The target is a bacterial dinitrogenase iron-molybdenum cofactor biosynthesis domain-containing protein.

Target sequence: MAHVAIPVFRSRIAPVFDSCLRVLLIHIENDHEIKRTELRFDNLSSSERIAALQRAGVTTLICGGISEVLHTMLQSSGVCTITGIAGHVEEVLAAFLANRLDEPQFYMPGRRASRERPLPDPRGSLK

Starting nanobody sequence: DVQLVESGGGLVQPGGSLRLSCAYSGSISSIYFVDWYRQAPGKERELVAGIEFGSSGYADSTNYADSVKGRFTISRDSAKNTVYLQMNSLKPEDTAVYYCNAFLGSGGKYGEYWGQGTQVTVSS

Predicted starting complex, target first:
């Protein structure tokens, strides 16, 4: 069971989490979307944003840009973060569910493939 | 000061072609995407075409509204700081004000910007 949060701007991943206004909350069971709701982040402080994600039971955040401060706060709260993602929400979500979100077509501008780290998934290990 | 300026609109006969330009200027650190929207009289603004600027070494990704697929092509020329919308086989239903919309970084902040629009009229 997983609750995935996706900051959105219209049909796209919001380019910046820190100032986003809307977050999709997606309930996933057995690698399928079961339910989808929306959280409003209008006028929320950084700490209120983190608290809202925690109260919603979010386990994973998929986002574009994020400040170092918010990124650190999320990691400290136990939320798995997948950052630097761009694209349309439905394509990104489909790629996430298929374990293919590491493909370069989903990289926001200026991001590049990791040059210093091996792929971490031992089951789908690549060298 | 980021600015988006559309140009290339005008009056054209059905079946004709136009190329719209969206010139962007100012202190721009990165561009995430550029979209063309249109709004016909009495209708809501609708997405026409979008281009995601590809990261280094990767191609741009494009998308189109169903009503324009196969007739319109979005592209860019970053050397000229311009995104284009090539519109072929124009129909009266394409008559609208066309707006350039971009999400980009400037001055350490990211935000959405809109042009003022350019009129396209396809007269029967």
């Amino acid at each position: 069971m997983a609750h995935v949060a996706i900051p959105v701007f219209r049909s796209r991943i919001a380019p910046v989490f820190d100032s986003c206004l809307r977050v999709l909350l997606i309930h996933i069971e057995n690698d399928h979307e079961i339910k989808r709701t929306e959280l409003r982040f209008d006028n929320l402080s950084s700490s209120e944003r983190i608290a809202a994600l925690q109260r919603a039971g979010v386990t994973t955040l998929i986002c574009g840009g994020i400040s170092e401060v918010l990124h650190t706060m999320l990691q400290s709260s136990g939320v798995c973060t997948i950052t630097g993602i761009a694209g349309h929400v439905e394509e990104v979500l489909a790629a996430f569910l298929a374990n293919r979100l590491d493909e370069p077509q989903f990289y926001m501008p200026g991001r590049r493939a990791s040059r210093e780290r091996p792929l971490p998934d031992p089951r789908g290990s690549l060298k | 000061d980021v600015q988006l300026v559309e140009s290339g609109g005008g009056l054209v006969q059905p079946g004709g072609s136009l190329r719209l330009s969206c010139a962007y200027s100012g202190s721009i650190s990165s561009i995430y995407f550029v979209d063309w929207y249109r709004q016909a009289p009495g209708k809501e603004r609708e997405l026409v075409a979008g281009i995601e600027f590809g990261s280094s070494g990767y191609a741009d990704s494009t998308n189109y509204a169903d009503s324009v697929k196969g007739r319109f092509t979005i592209s860019r020329d970053s050397a000229k700081n311009t995104v284009y919308l090539q519109m072929n086989s124009l129909k009266p239903e394409d008559t609208a004000v066309y707006y350039c919309n971009a999400f980009l970084g400037s001055g350490g902040k990211y935000g959405e910007y809109w042009g003022q629009g350019t009129q396209v009229t396809v007269s029967s």

All structures and binding effects here are computational predictions, not experimental measurements.

## Mutant 1: N101S

For N101S, in the binder's CDR3 loop, the takeaway is that predicted binding holds steady. Neither the starting design nor this mutant can be placed reliably on the target, so there are no contacts to compare. The starting design remains the template, the best design so far and the basis for the next mutant.

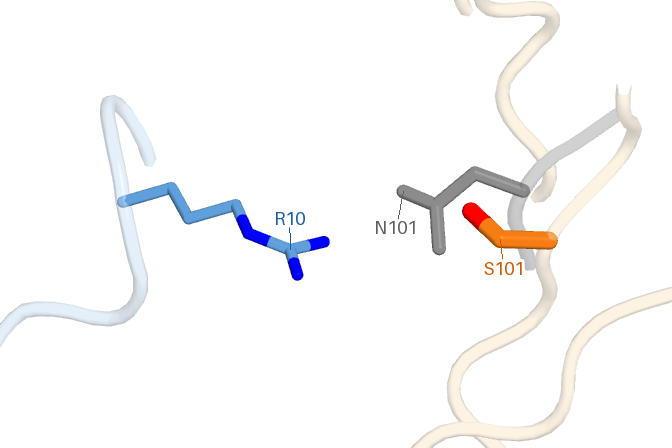
N101S near target R10, with the old side chain gray, the new one orange and the target blue. Throughout, dashed lines are the polar contacts of just the one model drawn; some don't hold up in repeat predictions, and the text doesn't count them.

## Mutant 2: Y32F/Y58I

Compared with the template, Y32F/Y58I produces far tighter predicted binding. A defined binding mode appears, with F32 in CDR1 against target P15 and P109, and I58 in CDR2 against target P104. Both replacements remove a hydroxyl, which may suit these nonpolar proline rings, though their contributions cannot be separated. This mutant becomes the template.

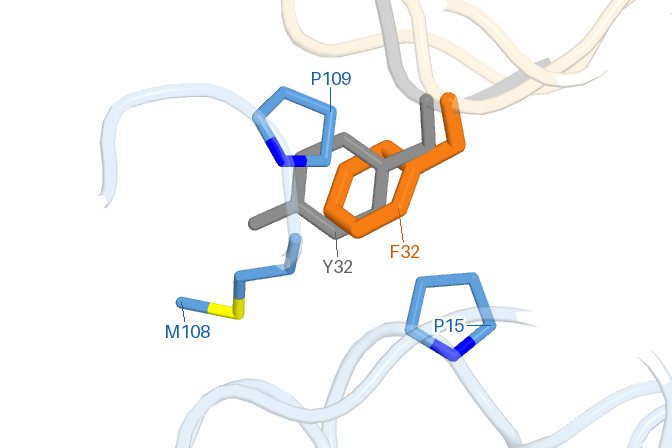
Y32F with target P15, M108 and P109.

## Mutant 3: N101D/F103N

The N101D/F103N mutant is expected to bind far worse. In the template's CDR3, N101 hydrogen-bonds to target R10 and F103 rests on target F9 and P15; the mutant has no dependable placement. An aspartate near arginine might look attractive, but it arrives together with the loss of an aromatic ring, and either change could be responsible.

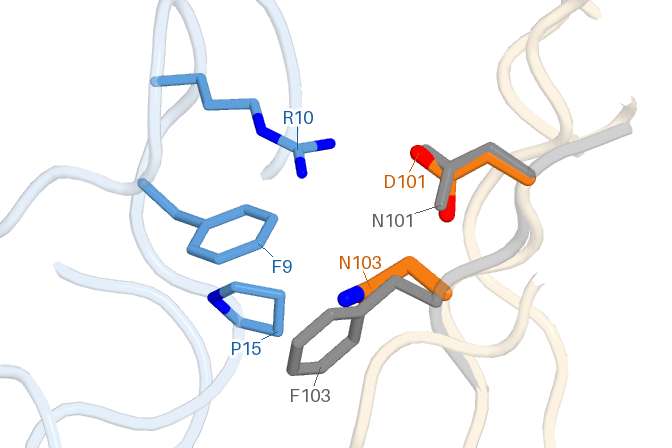
N101D/F103N overlaid on the template's pose, with target F9, R10 and P15.

## Mutant 4: F33E/Y110L

With F33E/Y110L, predicted binding deteriorates sharply. The template's F33, in CDR1, lies against target F9 and R12, while its Y110, in CDR3, covers target V16. Without these two rings the binder's position becomes uncertain, suggesting that any attraction between glutamate and target R12 cannot make up for lost packing.

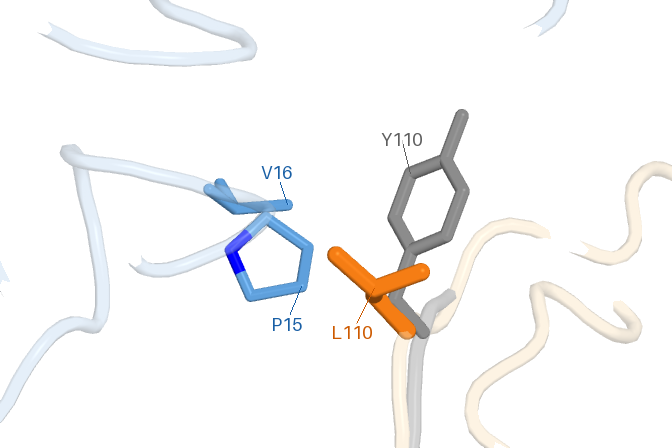
Y110L superimposed on the template's pose, beside target P15 and V16.

## Mutant 5: F32V

Relative to the template, F32V produces far looser predicted binding. The binder's F32 spans target P15 and P109, and with valine no clear binding mode survives. This single replacement suggests that being hydrophobic is not enough here: a short, branched side chain probably lacks the ring's reach and flat face.

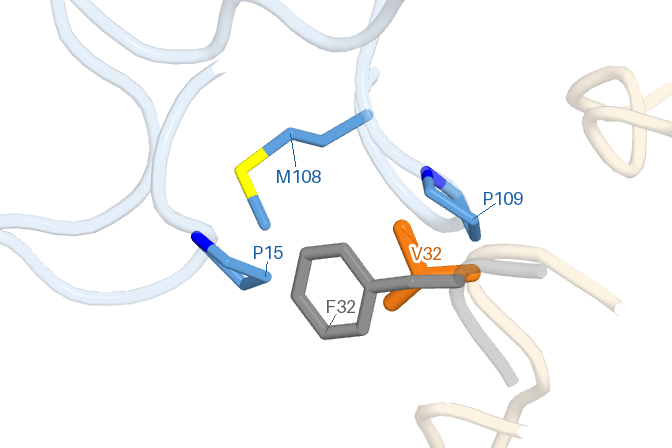
F32V beside target P15, M108 and P109.

## Mutant 6: E52P/Y110Q

The E52P/Y110Q mutant is predicted to bind far worse. In the template, E52 of CDR2 forms a salt bridge with target R12 and a hydrogen bond with target H88, while the binder's Y110 meets target V16. The mutant cannot be positioned with confidence. Proline may strain the loop, glutamine may pack poorly, or both.

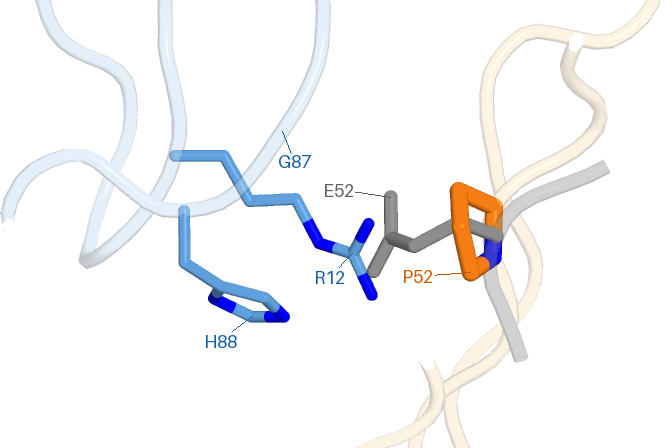
E52P with target R12, G87 and H88.

## Mutant 7: S30T/N101I

The takeaway for S30T/N101I is that computed binding deteriorates greatly. The template's S30, in CDR1, only grazes target P109, and its N101 hydrogen-bonds to target R10. The mutant has no settled orientation. Isoleucine's side chain cannot make that hydrogen bond, a plausible cause, although the threonine is not tested separately.

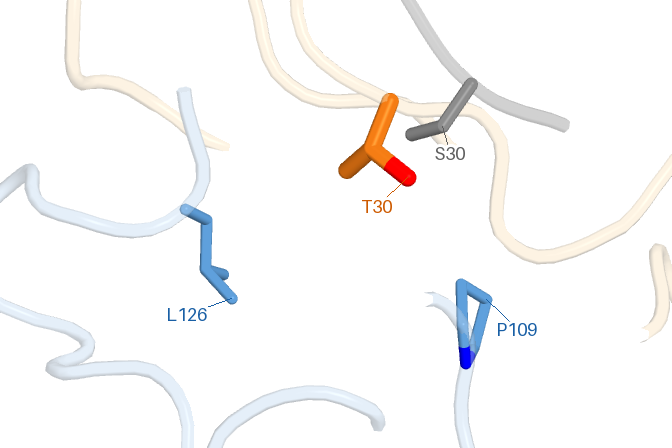
S30T near target P109 and L126.

## Mutant 8: S30I

Set against the template, S30I produces far tighter predicted binding. Where serine only brushes target P109, isoleucine packs against it. The larger nonpolar side chain probably buries more of the proline, extending the patch that the binder's F32 already occupies. The template now carries S30I/Y32F/Y58I.

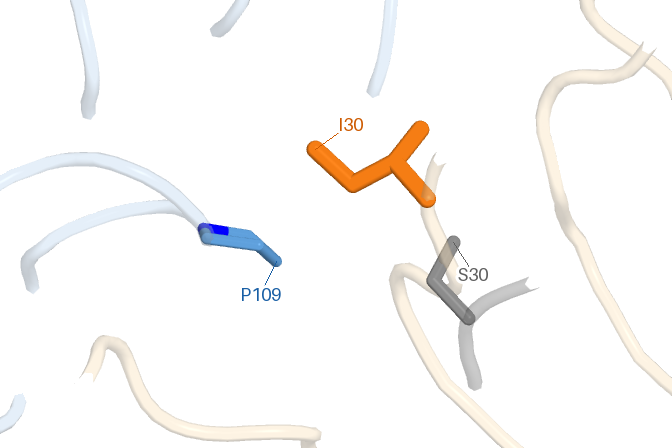
S30I beside target P109.

## Mutant 9: F103M

The F103M mutant is expected to bind far worse. Methionine contacts target F9 and P15 just as phenylalanine does, and the binder's Y110 even gains contact with target P15. The contacts therefore do not explain the loss. Possibly a rigid aromatic ring fits this surface better than a flexible chain with the same neighbors.

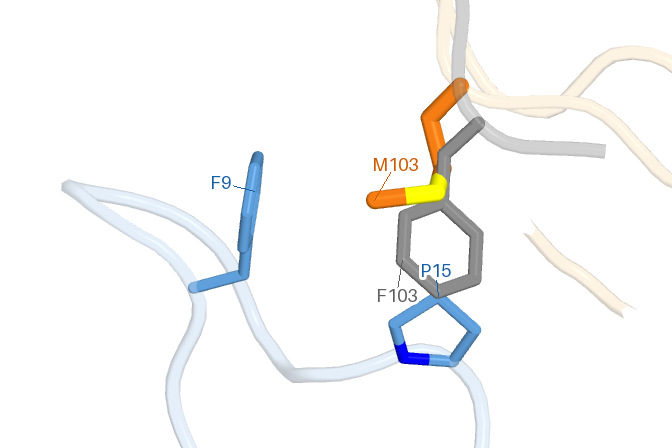
F103M with target F9 and P15.

## Mutant 10: F32L/L104V

For F32L/L104V, predicted binding falls steeply. The template's F32 now nestles against target P15, M108 and P109, whereas its L104, in CDR3, has no consistent target partner. The mutant lacks a reliable placement. Loss of the ring is the likelier cause, given F32V, but an indirect effect of L104V on loop shape remains possible.

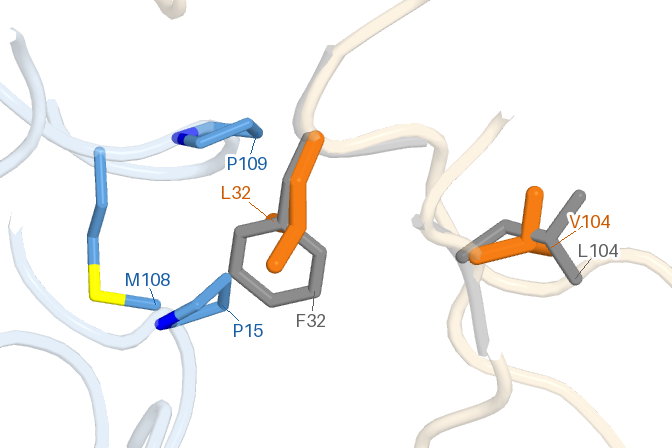
F32L/L104V overlaid on the template's pose, with target P15, M108 and P109.

## Mutant 11: F33E/Y110V

Compared with the template, F33E/Y110V produces much looser predicted binding. In the template, F33 meets target F9 and R12, and Y110 meets target V16 and L126; the mutant has no well-defined interface. As with F33E/Y110L, the aromatic surfaces seem to matter, but neither pair reveals which matters more.

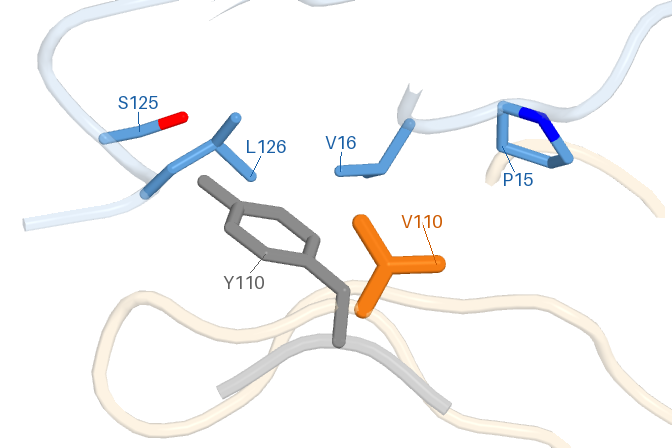
Y110V superimposed on the template's pose, with target P15, V16, S125 and L126.

## Mutant 12: N101Q

The N101Q mutant is predicted to bind worse. Asparagine's hydrogen bond to target R10 gives way to glancing contacts with target F9 and R10. Elsewhere, the binder's E52 loses its hydrogen bond to target H88, while the binder's F33 picks up target P15. Glutamine offers the same amide on a longer chain, so geometry probably matters as much as polarity.

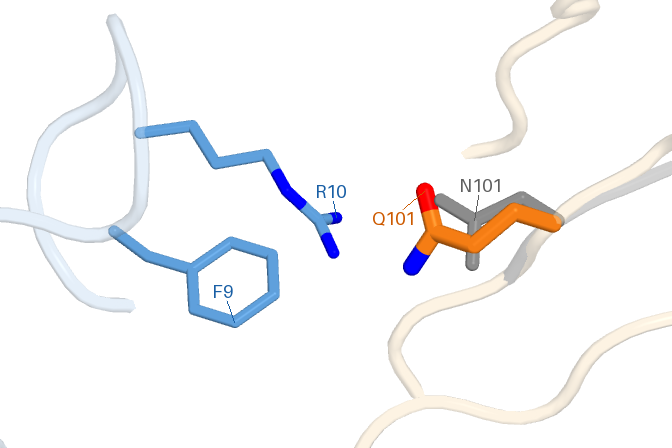
N101Q near target F9 and R10.

## Mutant 13: I31L/Y110G

The takeaway for I31L/Y110G is that modelled binding deteriorates severely. Binder position 31, in CDR1, skims target P109 with either side chain. Glycine, however, keeps only a faint contact with target V16, where tyrosine covers both V16 and L126. The binder also shifts, and its S55 loses a hydrogen bond to the backbone of target M108. The missing tyrosine is the likelier explanation, though it is not isolated.

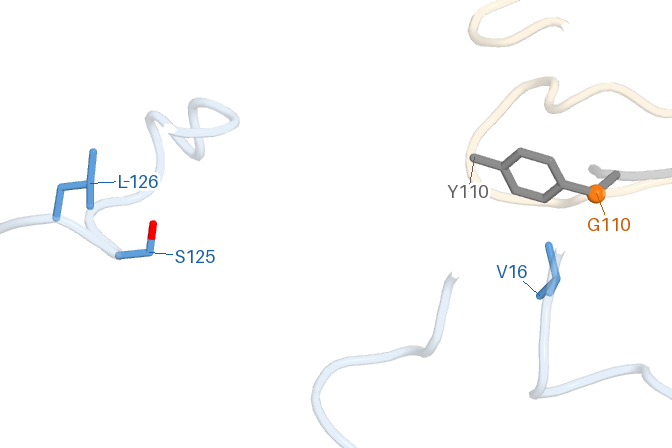
Y110G with target V16, S125 and L126.

## Mutant 14: F32Y/Y110V

Relative to the template, F32Y/Y110V produces far weaker predicted binding. The template sets F32 against target P15, M108 and P109, and Y110 against target V16 and L126, but the mutant's placement is uncertain. Restoring the original hydroxyl may disturb a nonpolar patch, and valine may be too short to stand in for tyrosine.

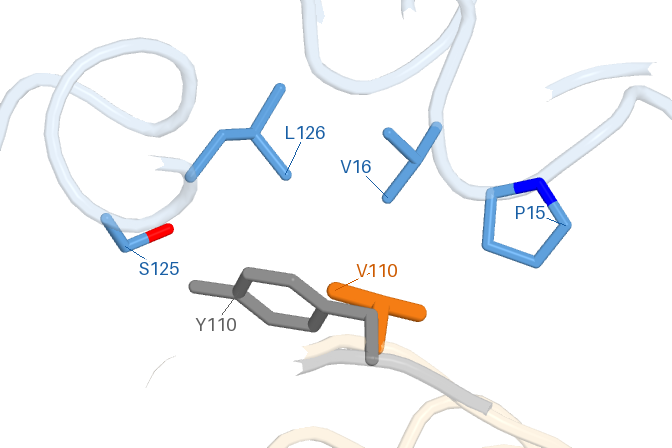
Y110V laid over the template's pose, near target P15, V16, S125 and L126.

## Mutant 15: I30Y/S55R

The I30Y/S55R mutant is expected to bind far worse. The template's I30 sits on target P109, while its S55, in CDR2, hydrogen-bonds to the target backbone at M108 and R111. No convincing binding mode remains. Both replacements add bulk beside the same target loop, so either might crowd it.

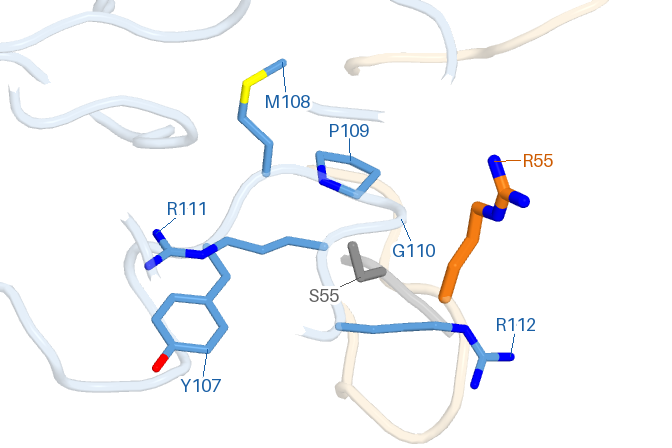
S55R beside target residues Y107 through R112.

## Mutant 16: E52Q/S55P

With E52Q/S55P, predicted binding improves. Binder position 52 gives up its salt bridge to target R12 and hydrogen bond to target H88, and instead rests on target A86. Proline trades serine's hydrogen bonds to the target backbone for packing against target Y107 and M108. The binder's F33 and F53 also gain contact with target P15 and P109, respectively.

The added packing apparently outweighs the lost polar bonds, and proline may also stiffen CDR2, though neither replacement can be credited alone. Both join the template.

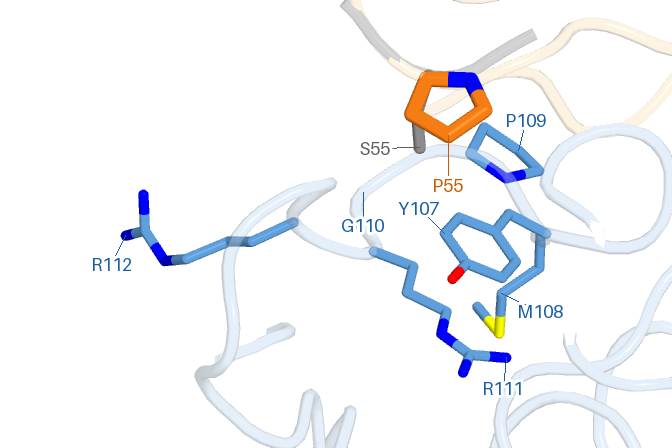
S55P beside target residues Y107 through R112.

## Mutant 17: F33K/F53Y

Compared with the template, F33K/F53Y produces far looser predicted binding. The template's F33 lies against target F9, R12 and P15, and its F53, in CDR2, against target P109. The mutant cannot be placed reliably. Lysine removes a ring and may repel target R12, while tyrosine may bring a hydroxyl into a nonpolar contact.

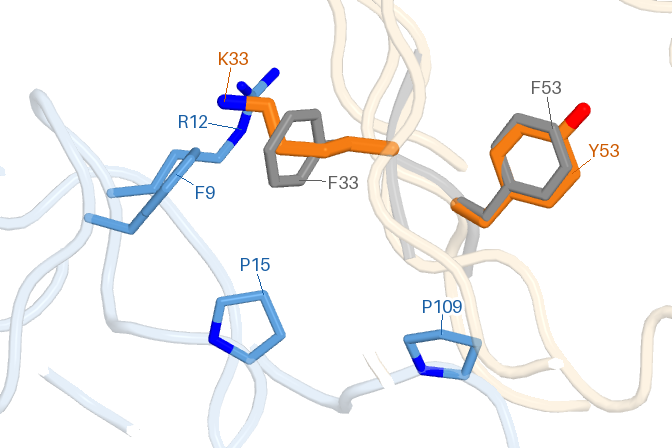
F33K/F53Y overlaid on the template's pose, with target F9, R12, P15 and P109.

## What the target wants

The best design overall is mutant 16, which carries S30I/Y32F/E52Q/S55P/Y58I. It is predicted to bind far better than the starting design, through a confidently modelled interface.

Final sequence: DVQLVESGGGLVQPGGSLRLSCAYSGSISIIFFVDWYRQAPGKERELVAGIQFGPSGIADSTNYADSVKGRFTISRDSAKNTVYLQMNSLKPEDTAVYYCNAFLGSGGKYGEYWGQGTQVTVSS

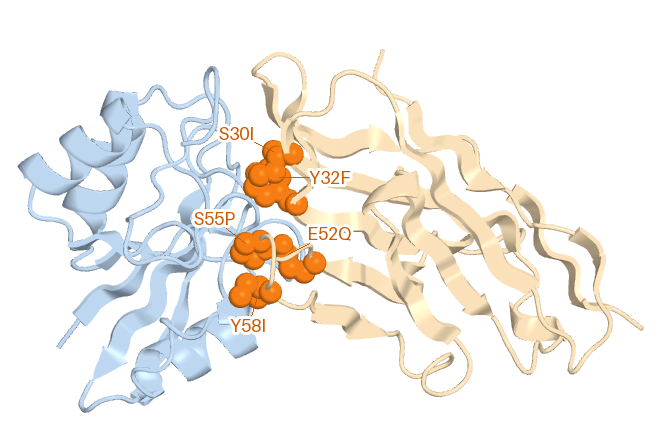
The final complex, with the target pale blue, the binder pale orange and side chains that differ from the start as orange spheres.

The predictions favor nonpolar side chains around the target's prolines. The binder's I30, F32 and F53 gather on target P109, with I30 also reaching target L126. Its F32, F33 and F103 meet target P15, and the latter two also cover target F9. Further packing comes from the binder's P55 on target Y107 and M108, its I58 on target P104, and its Y110 on target V16, P122 and L126. Single replacements give the clearest support for isoleucine at binder position 30 and phenylalanine at 32 and 103; the other preferences rest on paired changes.

Polar contacts complete the modelled interface. The binder's N101 hydrogen-bonds to target R10, and asparagine is favored there over glutamine. Its D35 and E112 form salt bridges with target R12 and R10, respectively, and its framework N63 hydrogen-bonds to target H88, although no mutant tests these three. A charge at binder position 52 appears dispensable, at least alongside P55.

In the binder, the predictions argue against exchanging F32 or F103 for nonaromatic side chains, even hydrophobic ones. Less directly, they disfavor a charge at position 33, a smaller residue at 110, and the bulky pairing of tyrosine at 30 with arginine at 55. Overall, they favor closely fitted rings and other nonpolar groups, supported by polar side chains of suitable length facing the target's arginines.